Designing an antibody Fv against a BON domain-containing protein

The target, a BON domain-containing protein from the Terrabacteria group: MPNPRRLYTIRIAGRLGATALSAFPSMACELRGSETVLTGRLEDRSALFGVLAQIEALDLDLVELRCVGSRARSPESGHDHSPDCG

The starting Fv: VH: EVKLEESGGGLVQPGGSMKLSCVASGFELFVFAVNWVRQSPEKGLDWVAEIQPKEKGGVTHYAESVKGRFTISRDDSKNSVYLQMNNLRPEDTGIYYCTPSGMIPSYWGQGTLVTVSA VL: DVVMTQTPLSLPVSLGDQASISCRSSQSLLNSRGNNRLHWFLQKPGQSPKLLIYKASNRFSGVPERFSGSGSGTDFTLKISRVEAEDLGVYFCSQDLQLPYTFGGGTKLEIK

This is the structural model for those sequences.
Amino acid sequence: MPNPRRLYTIRIAGRLGATALSAFPSMACELRGSETVLTGRLEDRSALFGVLAQIEALDLDLVELRCVGSRARSPESGHDHSPDCG
Amino acid sequence: EVKLEESGGGLVQPGGSMKLSCVASGFELFVFAVNWVRQSPEKGLDWVAEIQPKEKGGVTHYAESVKGRFTISRDDSKNSVYLQMNNLRPEDTGIYYCTPSGMIPSYWGQGTLVTVSA
Amino acid sequence: DVVMTQTPLSLPVSLGDQASISCRSSQSLLNSRGNNRLHWFLQKPGQSPKLLIYKASNRFSGVPERFSGSGSGTDFTLKISRVEAEDLGVYFCSQDLQLPYTFGGGTKLEIK
């Protein structure tokens, strides 16, 4: 079976409550100021379209979608990374 | 860093052709519809064309002023969208931007200038 | 096509003044989810448009609190409570409710 291929970071405007967050059970949530950041590994394109469909269905405001590649970048460590989302 | 970078503009004679490119970095375009919007001093901001994701059928739409002359396309493997412009007219002159749909409309590159003049 | 009409076309101000810009659409911009698909941009000289307000009233990240948007349906207003030099430029409204996406003609905010 294929392992998760890509780590995605999704920024959503607003501070999502527990009800909205329950729609993203496979994503880690962090509240940053007036935004919510969802982070998770998505196995393929279909999984990503599914997350975006949920964002649309809940009428959430997508600010940014970033792919961090197959290896997570560590801001504090400064390690090299291989982010390739294209 | 998320950005879109337009290129391929320049000076062209009326009746000529030109192909613009838009390359995204820091995110994958395949999930988004992408638009071309142009700006001129005389007409202001003017939507040109849209292409939807291939997974959603890849449907294209065009402004009436460019139908039959312009073709929008995408190459998701290069994270890119293109605008083929044929039979160019002076009123096509302007700065051309590409922008995604399905996000807050905050992503605008610097644009690429197209000048159609004799 | 949804026609977007901005007034005034030119708005001369002194620094510190309040400024108010109107955008009217020929059709309602409310979508089926109750959101107004009306956005406000500022374009400073030599730059591309920058988003200020999305969905009529939501301030985009990093936009100062002196900017506010209001209105619903067909009638929308952008206000600047105290104009600063960095606010000078051309303001545009836009709609992305339906194709063709359309833009207002712009309002030039300038020093009198």
């Amino acid at each position: 079976m294929p392992n998760p291929r890509r780590l995605y970071t999704i920024r959503i405007a607003g501070r999502l409550g527990a009800t909205a967050l329950s729609a993203f059970p496979s994503m880690a949530c962090e509240l940053r100021g007036s935004e919510t950041v969802l982070t998770g590994r998505l196995e393929d394109r279909s999984a990503l379209f599914g997350v975006l469909a949920q964002i649309e269905a809940l009428d959430l405001d997508l600010v940014e979608l970033r792919c961090v590649g197959s290896r997570a970048r560590s801001p504090e460590s400064g390690h090299d990374h291989s982010p390739d989302c294209g | 860093e998320v950005k879109l970078e337009e290129s391929g503009g320049g000076l062209v004679q009326p009746g000529g052709s030109m192909k613009l490119s838009c390359v995204a970095s820091g995110f994958e375009l395949f999930v988004f519809a992408v638009n071309w919007v142009r700006q001129s001093p005389e007409k202001g901001l003017d939507w040109v064309a849209e292409i939807q994701p291939k997974e959603k059928g890849g449907v294209t739409h065009y402004a009436e002023s460019v139908k039959g002359r312009f073709t929008i396309s995408r190459d998701d493997s290069k994270n890119s969208v293109y605008l083929q412009m044929n039979n160019l007219r002076p009123e096509d002159t302007g700065i051309y931007y590409c922008t995604p749909s399905g996000m807050i409309p905050s992503y605008w590159g610097q644009g690429t200038l197209v000048t159609v003049s004799a | 096509d949804v026609v977007m009409t901005q007034t005034p076309l030119s708005l001369p101000v002194s620094l510190g003044d309040q400024a108010s810009i109107s955008c009217r659409s020929s059709q309602s911009l409310l979508n089926s989810r109750g959101n107004n698909r009306l956005h406000w941009f500022l374009q400073k000289p030599g730059q591309s448009p920058k988003l200020l307000i999305y969905k009529a009233s939501n301030r985009f990240s990093g936009v100062p609190e002196r900017f506010s948007g209001s209105g619903s349906g067909t009638d929308f207003t952008l206000k600047i409570s105290r104009v600063e030099a960095e606010d000078l430029g051309v303001y545009f409204c836009s709609q992305d409710l339906q194709l063709p996406y359309t833009f207002g003609g712009g309002t030039k905010l300038e020093i009198k």

Binder residues carry H: (heavy chain) or L: (light chain), and target residues have no prefix. Numbering is sequential along each chain, not by an antibody scheme. All structures and outcomes here are computed predictions, not laboratory measurements.

The site includes a hydrophobic helix face (L48, F49, L52), an acidic loop (D59 to L62) and the strand that follows it (V63 to C67). In the starting design, CDR-H1 covers the helix face and reaches R6 and Y8, CDR-H3 lies against D61, L62 and V63, and the light chain meets D59 and D61.

1. Problem: H:Y107, in CDR-H3, hydrogen-bonds to the V63 backbone. What does H:Y107L do? Solution: The variant ranks higher than the start and becomes the running best. Leucine makes no lasting target contact, so the gain may come from removing a bulky ring that hinders how the Fv settles against the strand.

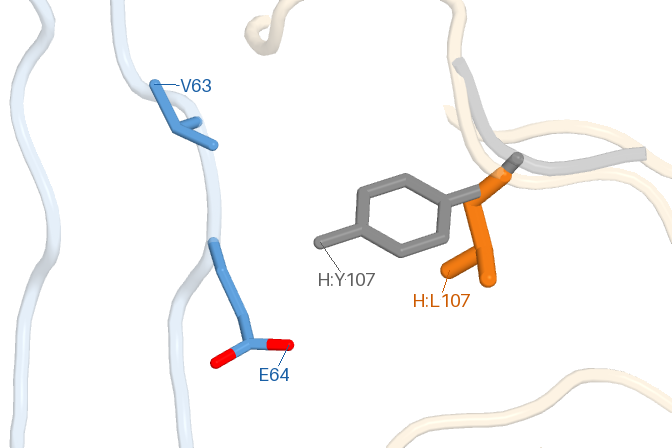
H:Y107L beside V63 and E64, with the old side chain gray, the new one orange and target residues blue. The close-ups each come from a single predicted structure, whose polar contacts are dashed; the description keeps to bonds found in a majority of the models.

2. Problem: L:K55, in CDR-L2, forms a salt bridge with D61. How does L:K55Y fare? Solution: Predicted binding is essentially unchanged, and lysine stays. Tyrosine rests against D61 and hydrogen-bonds to it, while L:N35 loses its bond to D59. A neutral donor seems to serve about as well as a charge here.

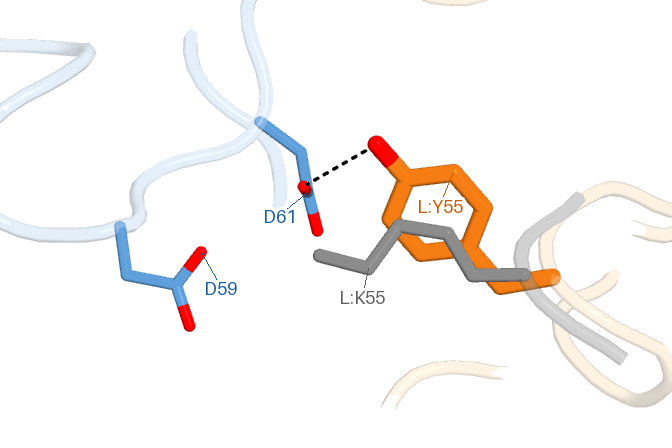
L:K55Y with D59 and D61.

3. Problem: H:G102, in CDR-H3, only grazes L62. What follows from H:G102L? Solution: Predicted affinity falls sharply. Leucine reaches L52, E56 and L62, but H:I104 loses its packing against L62. The added side chain probably disturbs a neighbouring fit worth more than the new contacts.

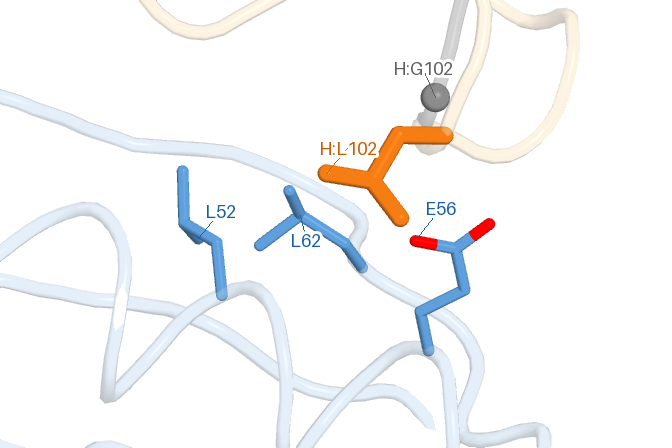
H:G102L with L52, E56 and L62.

4. Problem: H:G26, in CDR-H1, shares a backbone hydrogen bond with C67. Where does H:G26V rank? Solution: It is about level with the running best and is not kept. Valine leans on R66 in place of that bond, and H:E1 gains a salt bridge to R66, so gains and losses may cancel.

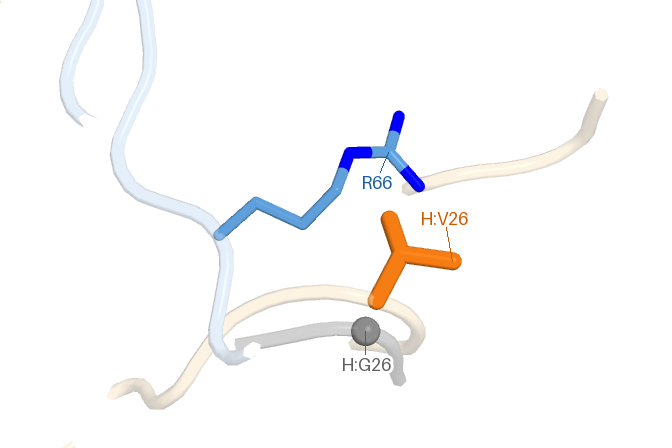
H:G26V with R66.

5. Problem: H:I104, in CDR-H3, nestles against D61, L62 and V63 and pairs its backbone with that of L62. What does H:I104T do? Solution: Predicted binding is reduced. Threonine holds only a hydrogen bond to D61, the Fv moves, and H:M103 leaves L62. A smaller, polar side chain seems unable to anchor the loop.

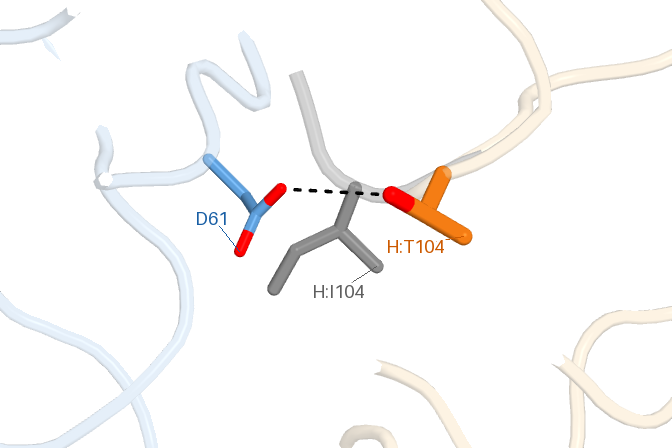
H:I104T with D61, the old binder overlaid on the new pose.

6. Problem: L:R33, in CDR-L1, lies against D59. How does L:R33H compare? Solution: It ranks about the same, and arginine stays. Histidine keeps the D59 contact and hydrogen-bonds to the A57 backbone, while H:E55 loses a salt bridge to R45. The arginine's charge appears dispensable.

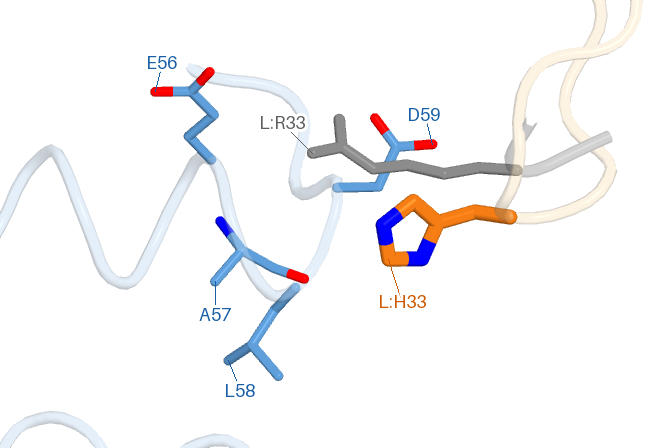
L:R33H with E56, A57, L58 and D59.

7. Problem: H:G102 skims L62, and H:I104 holds D61 through V63. What comes of H:G102K/H:I104V? Solution: The variant scores below the running best. Lysine finds no stable partner, valine touches only D61, and H:M103 loses L62. A loosened hold on L62 is a likely cause, though neither mutation is tested alone.

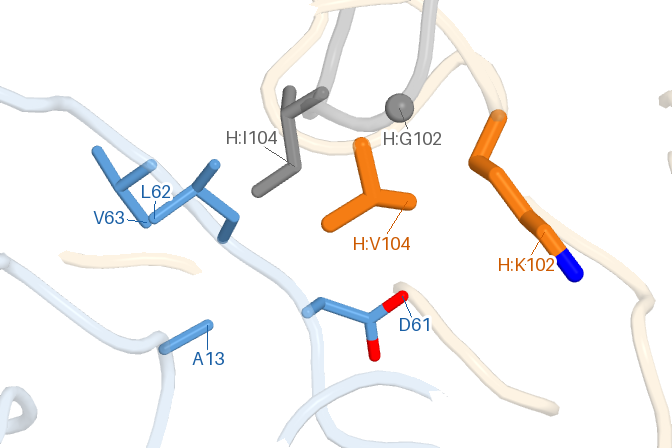
H:G102K/H:I104V with A13, D61, L62 and V63.

8. Problem: In CDR-H1, H:G26 bonds to the C67 backbone, and H:F27 brushes L65, C67 and C85. How does H:G26L/H:F27M fare? Solution: Predicted affinity rises, and both mutations join H:Y107L in the running best. Leucine keeps the C67 bond and methionine lightly touches L65. Elsewhere H:K56 gains contact with F49, while L:K55 sits less closely on D61. The loop may settle better, but the contacts give no clear explanation, and neither mutation can be credited alone.

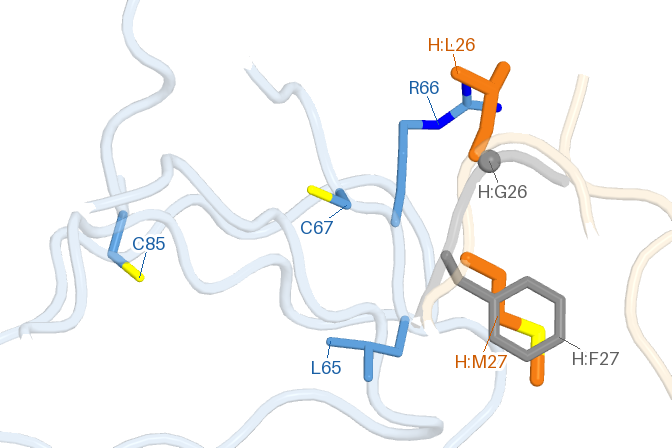
H:G26L/H:F27M with L65, R66, C67 and C85.

9. Problem: H:L107 has no lasting target contact. What does the reversion H:L107Y do in this background? Solution: It ranks far lower, so leucine stays. Tyrosine touches V63 and hydrogen-bonds to R11 and E64, but the Fv repositions, breaking the H:L26 bond to C67 and the H:E28 salt bridge to R6. As variant 1 suggests, tyrosine's own contacts seem to cost the wider interface.

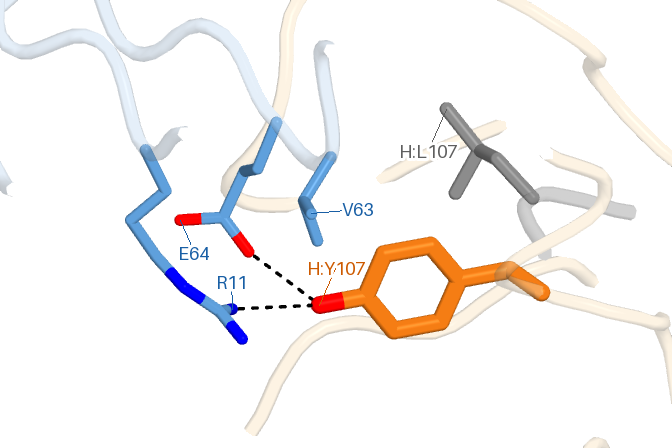
H:L107Y with R11, V63 and E64.

10. Problem: The framework residue L:Y54 rests on D61. What is the effect of L:Y54R? Solution: Predicted binding is greatly reduced. Arginine forms a salt bridge with D61 and reaches A13, but the Fv is displaced, taking H:V2 off E64 and R66 and breaking the C67 bond. The new charge pair may pull the heavy chain out of position.

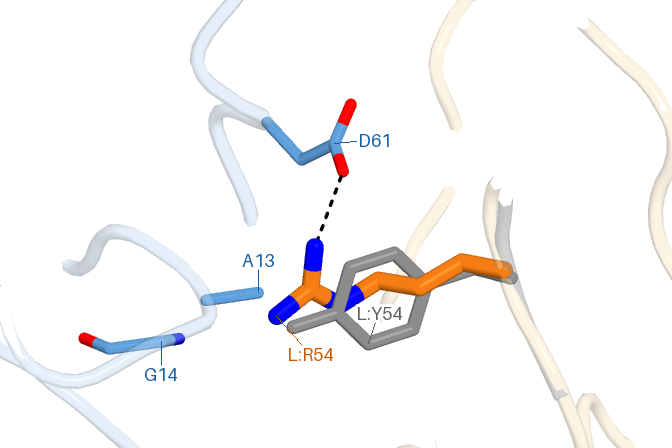
L:Y54R with A13, G14 and D61, the old binder overlaid on the new pose.

11. Problem: H:I104 holds D61 through V63, while L:R33 touches D59 and now bonds to the E56 and A57 backbones. Where does H:I104W/L:R33N rank? Solution: It scores far below the running best. Tryptophan only grazes L62 and V63, without the backbone bond, and asparagine keeps just the D59 contact. New salt bridges elsewhere, to E56 and D59, do not compensate. The indole may be too large for isoleucine's place, though this variant cannot separate the mutations.

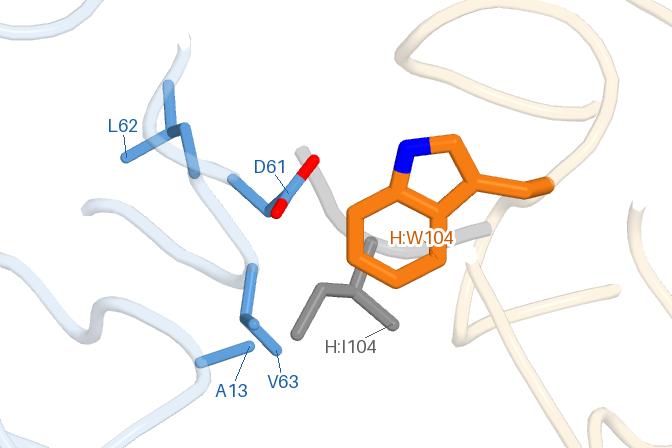
H:I104W with A13, D61, L62 and V63, the old binder overlaid on the new pose.

12. Problem: In CDR-L2, L:F60 sits against V63, and L:S61 brushes R11 and E35. What does L:F60H/L:S61A do? Solution: Predicted affinity holds about steady, and the pair is not kept. Histidine touches V63 more faintly, alanine keeps serine's light contacts, and H:I104 loses its packing against L62. This edge appears tolerant, and losing that packing alone is evidently not always costly.

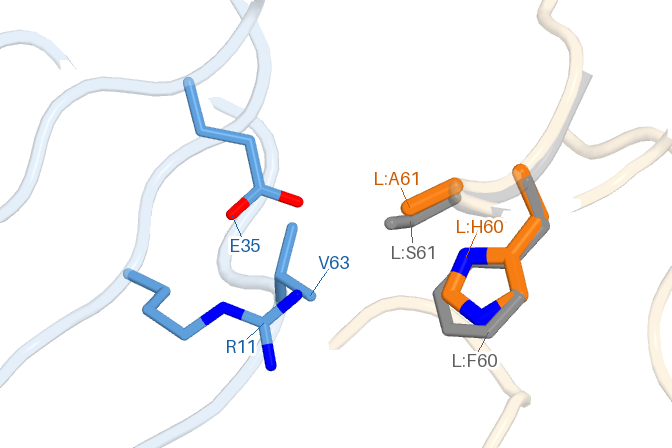
L:F60H/L:S61A with R11, E35 and V63.

13. Problem: H:S106, in CDR-H3, makes only slight contact with V63. How does H:S106D compare? Solution: Predicted affinity falls steeply. Aspartate touches V63 just as lightly, yet CDR-H1 loses contacts with C67, R6 and L52. The local contacts do not explain this, although a negative charge may be poorly accommodated near the base of the loop.

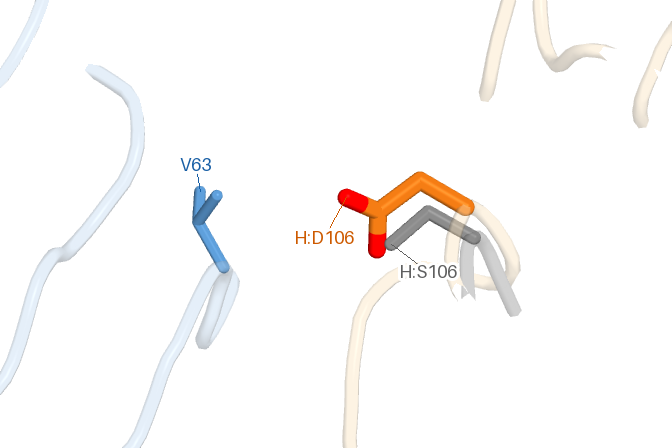
H:S106D with V63.

14. Problem: L:R33 meets E56, A57 and D59, and L:Y54 rests on D61. What comes of L:R33T/L:Y54R? Solution: The variant ranks much lower. Threonine hydrogen-bonds to D59 and arginine pairs with D61, but the Fv moves and sheds the same strand contacts as in variant 10. L:Y54R is therefore probably enough to explain the drop.

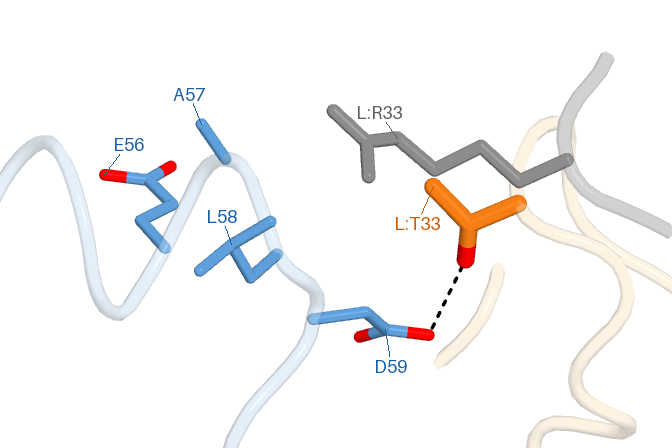
L:R33T with E56, A57, L58 and D59.

15. Problem: H:V31, in CDR-H1, sits among L48, F49 and L52. What follows from H:V31E? Solution: Predicted binding is reduced. Glutamate keeps those neighbours and adds L65, but H:F32 loses L52, and H:P53 and H:K56 lose F49. A carboxylate likely suits this hydrophobic patch poorly, since burying a charge strips away its water.

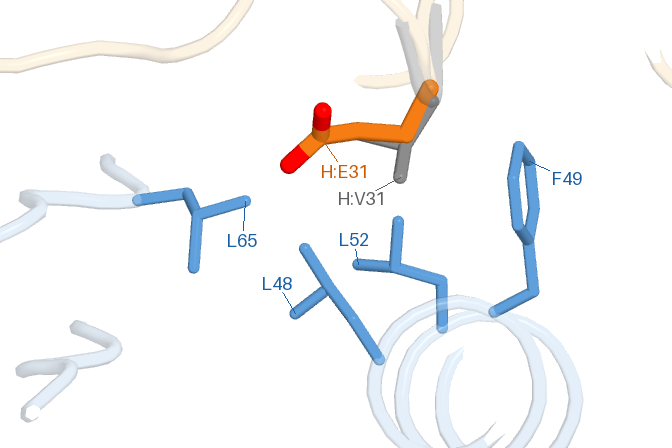
H:V31E with L48, F49, L52 and L65.

16. Problem: L:R33 touches D59 and bonds to the E56 and A57 backbones. What does L:R33N do alone? Solution: Predicted binding is about unchanged, and arginine stays. Asparagine retains only the D59 contact, so those bonds seem to add little. This points to H:I104W as the main liability in variant 11.

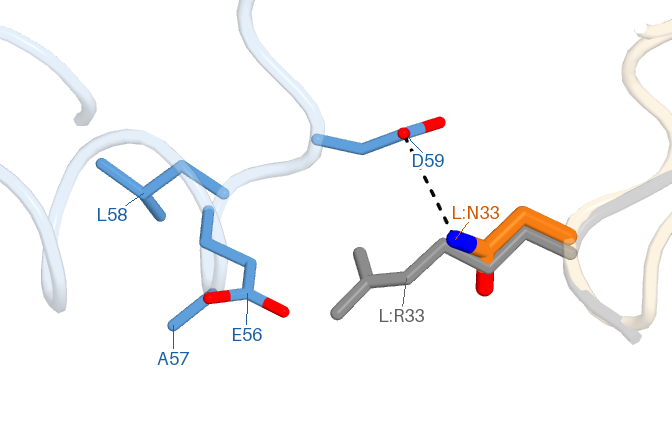
L:R33N with E56, A57, L58 and D59.

17. Problem: H:I104 holds D61 through V63, and L:K55 pairs with D61. How does H:I104H/L:K55Y fare? Solution: It scores far below the running best. Histidine hydrogen-bonds to D61 but gives up L62 and V63, and tyrosine bonds to the D59 backbone. The Fv reorients, losing links to C67 and R6. Since L:K55Y is neutral in an earlier background, histidine is the likelier cause.

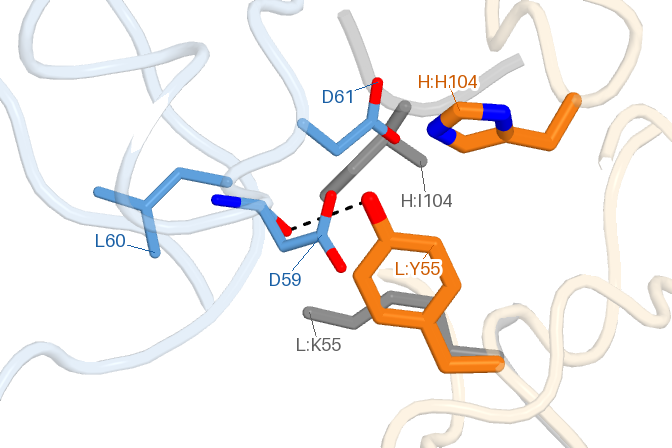
H:I104H/L:K55Y with D59, L60 and D61, the old binder overlaid on the new pose.

18. Problem: H:E28, in CDR-H1, forms a salt bridge with R6 and a hydrogen bond with Y8, while H:S106 skims V63. Where does H:E28Y/H:S106D rank? Solution: It ranks lower. Tyrosine turns to S70 and C85, aspartate has no stable contact, and the displaced Fv loses contacts with E64, R66 and C67. H:S106D is unfavorable alone, so the drop cannot be pinned on H:E28Y.

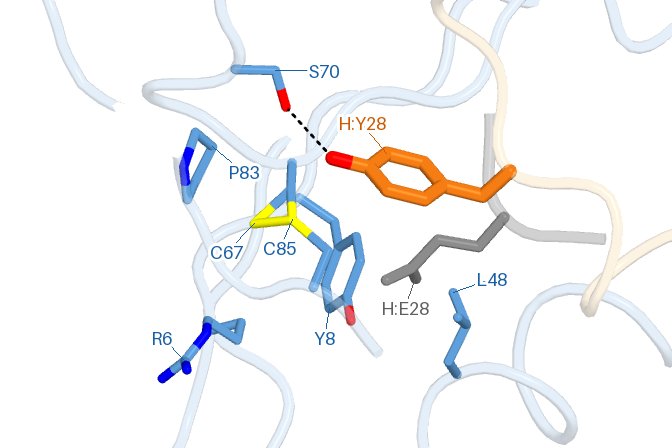
H:E28Y with nearby target residues, including R6, Y8, S70 and C85.

The best design overall is variant 8, which carries H:G26L/H:F27M/H:Y107L. It ranks far higher than the start, and its interface is predicted with confidence.

Its sequence: VH: EVKLEESGGGLVQPGGSMKLSCVASLMELFVFAVNWVRQSPEKGLDWVAEIQPKEKGGVTHYAESVKGRFTISRDDSKNSVYLQMNNLRPEDTGIYYCTPSGMIPSLWGQGTLVTVSA VL: DVVMTQTPLSLPVSLGDQASISCRSSQSLLNSRGNNRLHWFLQKPGQSPKLLIYKASNRFSGVPERFSGSGSGTDFTLKISRVEAEDLGVYFCSQDLQLPYTFGGGTKLEIK

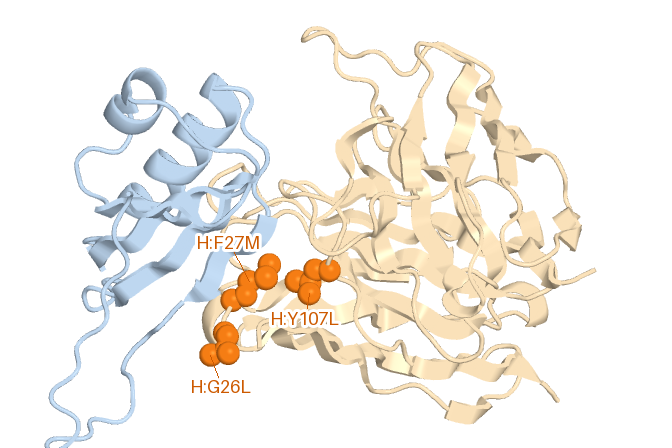
The final complex, with the target pale blue, the binder pale orange and side chains that differ from the start as orange spheres.

The predictions favor a hydrophobic heavy-chain core, with H:F30, H:V31 and H:F32 on the helix face and H:M103 and H:I104 on L62. Isoleucine is preferred at H:104, where every variant with a smaller, polar or aromatic replacement ranks lower. The predictions also favor glycine at H:102, serine over aspartate at H:106, leucine over tyrosine at H:107, and H:L26 together with H:M27. Backbone bonds to L62 and C67, along with the H:E28 links to R6 and Y8, appear to hold this core in place.

Along the acidic loop, L:33 and L:55 accept either positive or neutral hydrogen-bonding side chains, whereas L:54 prefers tyrosine to arginine. The changes to avoid are an acid on the hydrophobic helix face, added bulk at H:102, and new polar contacts that come at the price of shifting the heavy chain's hold on the strand.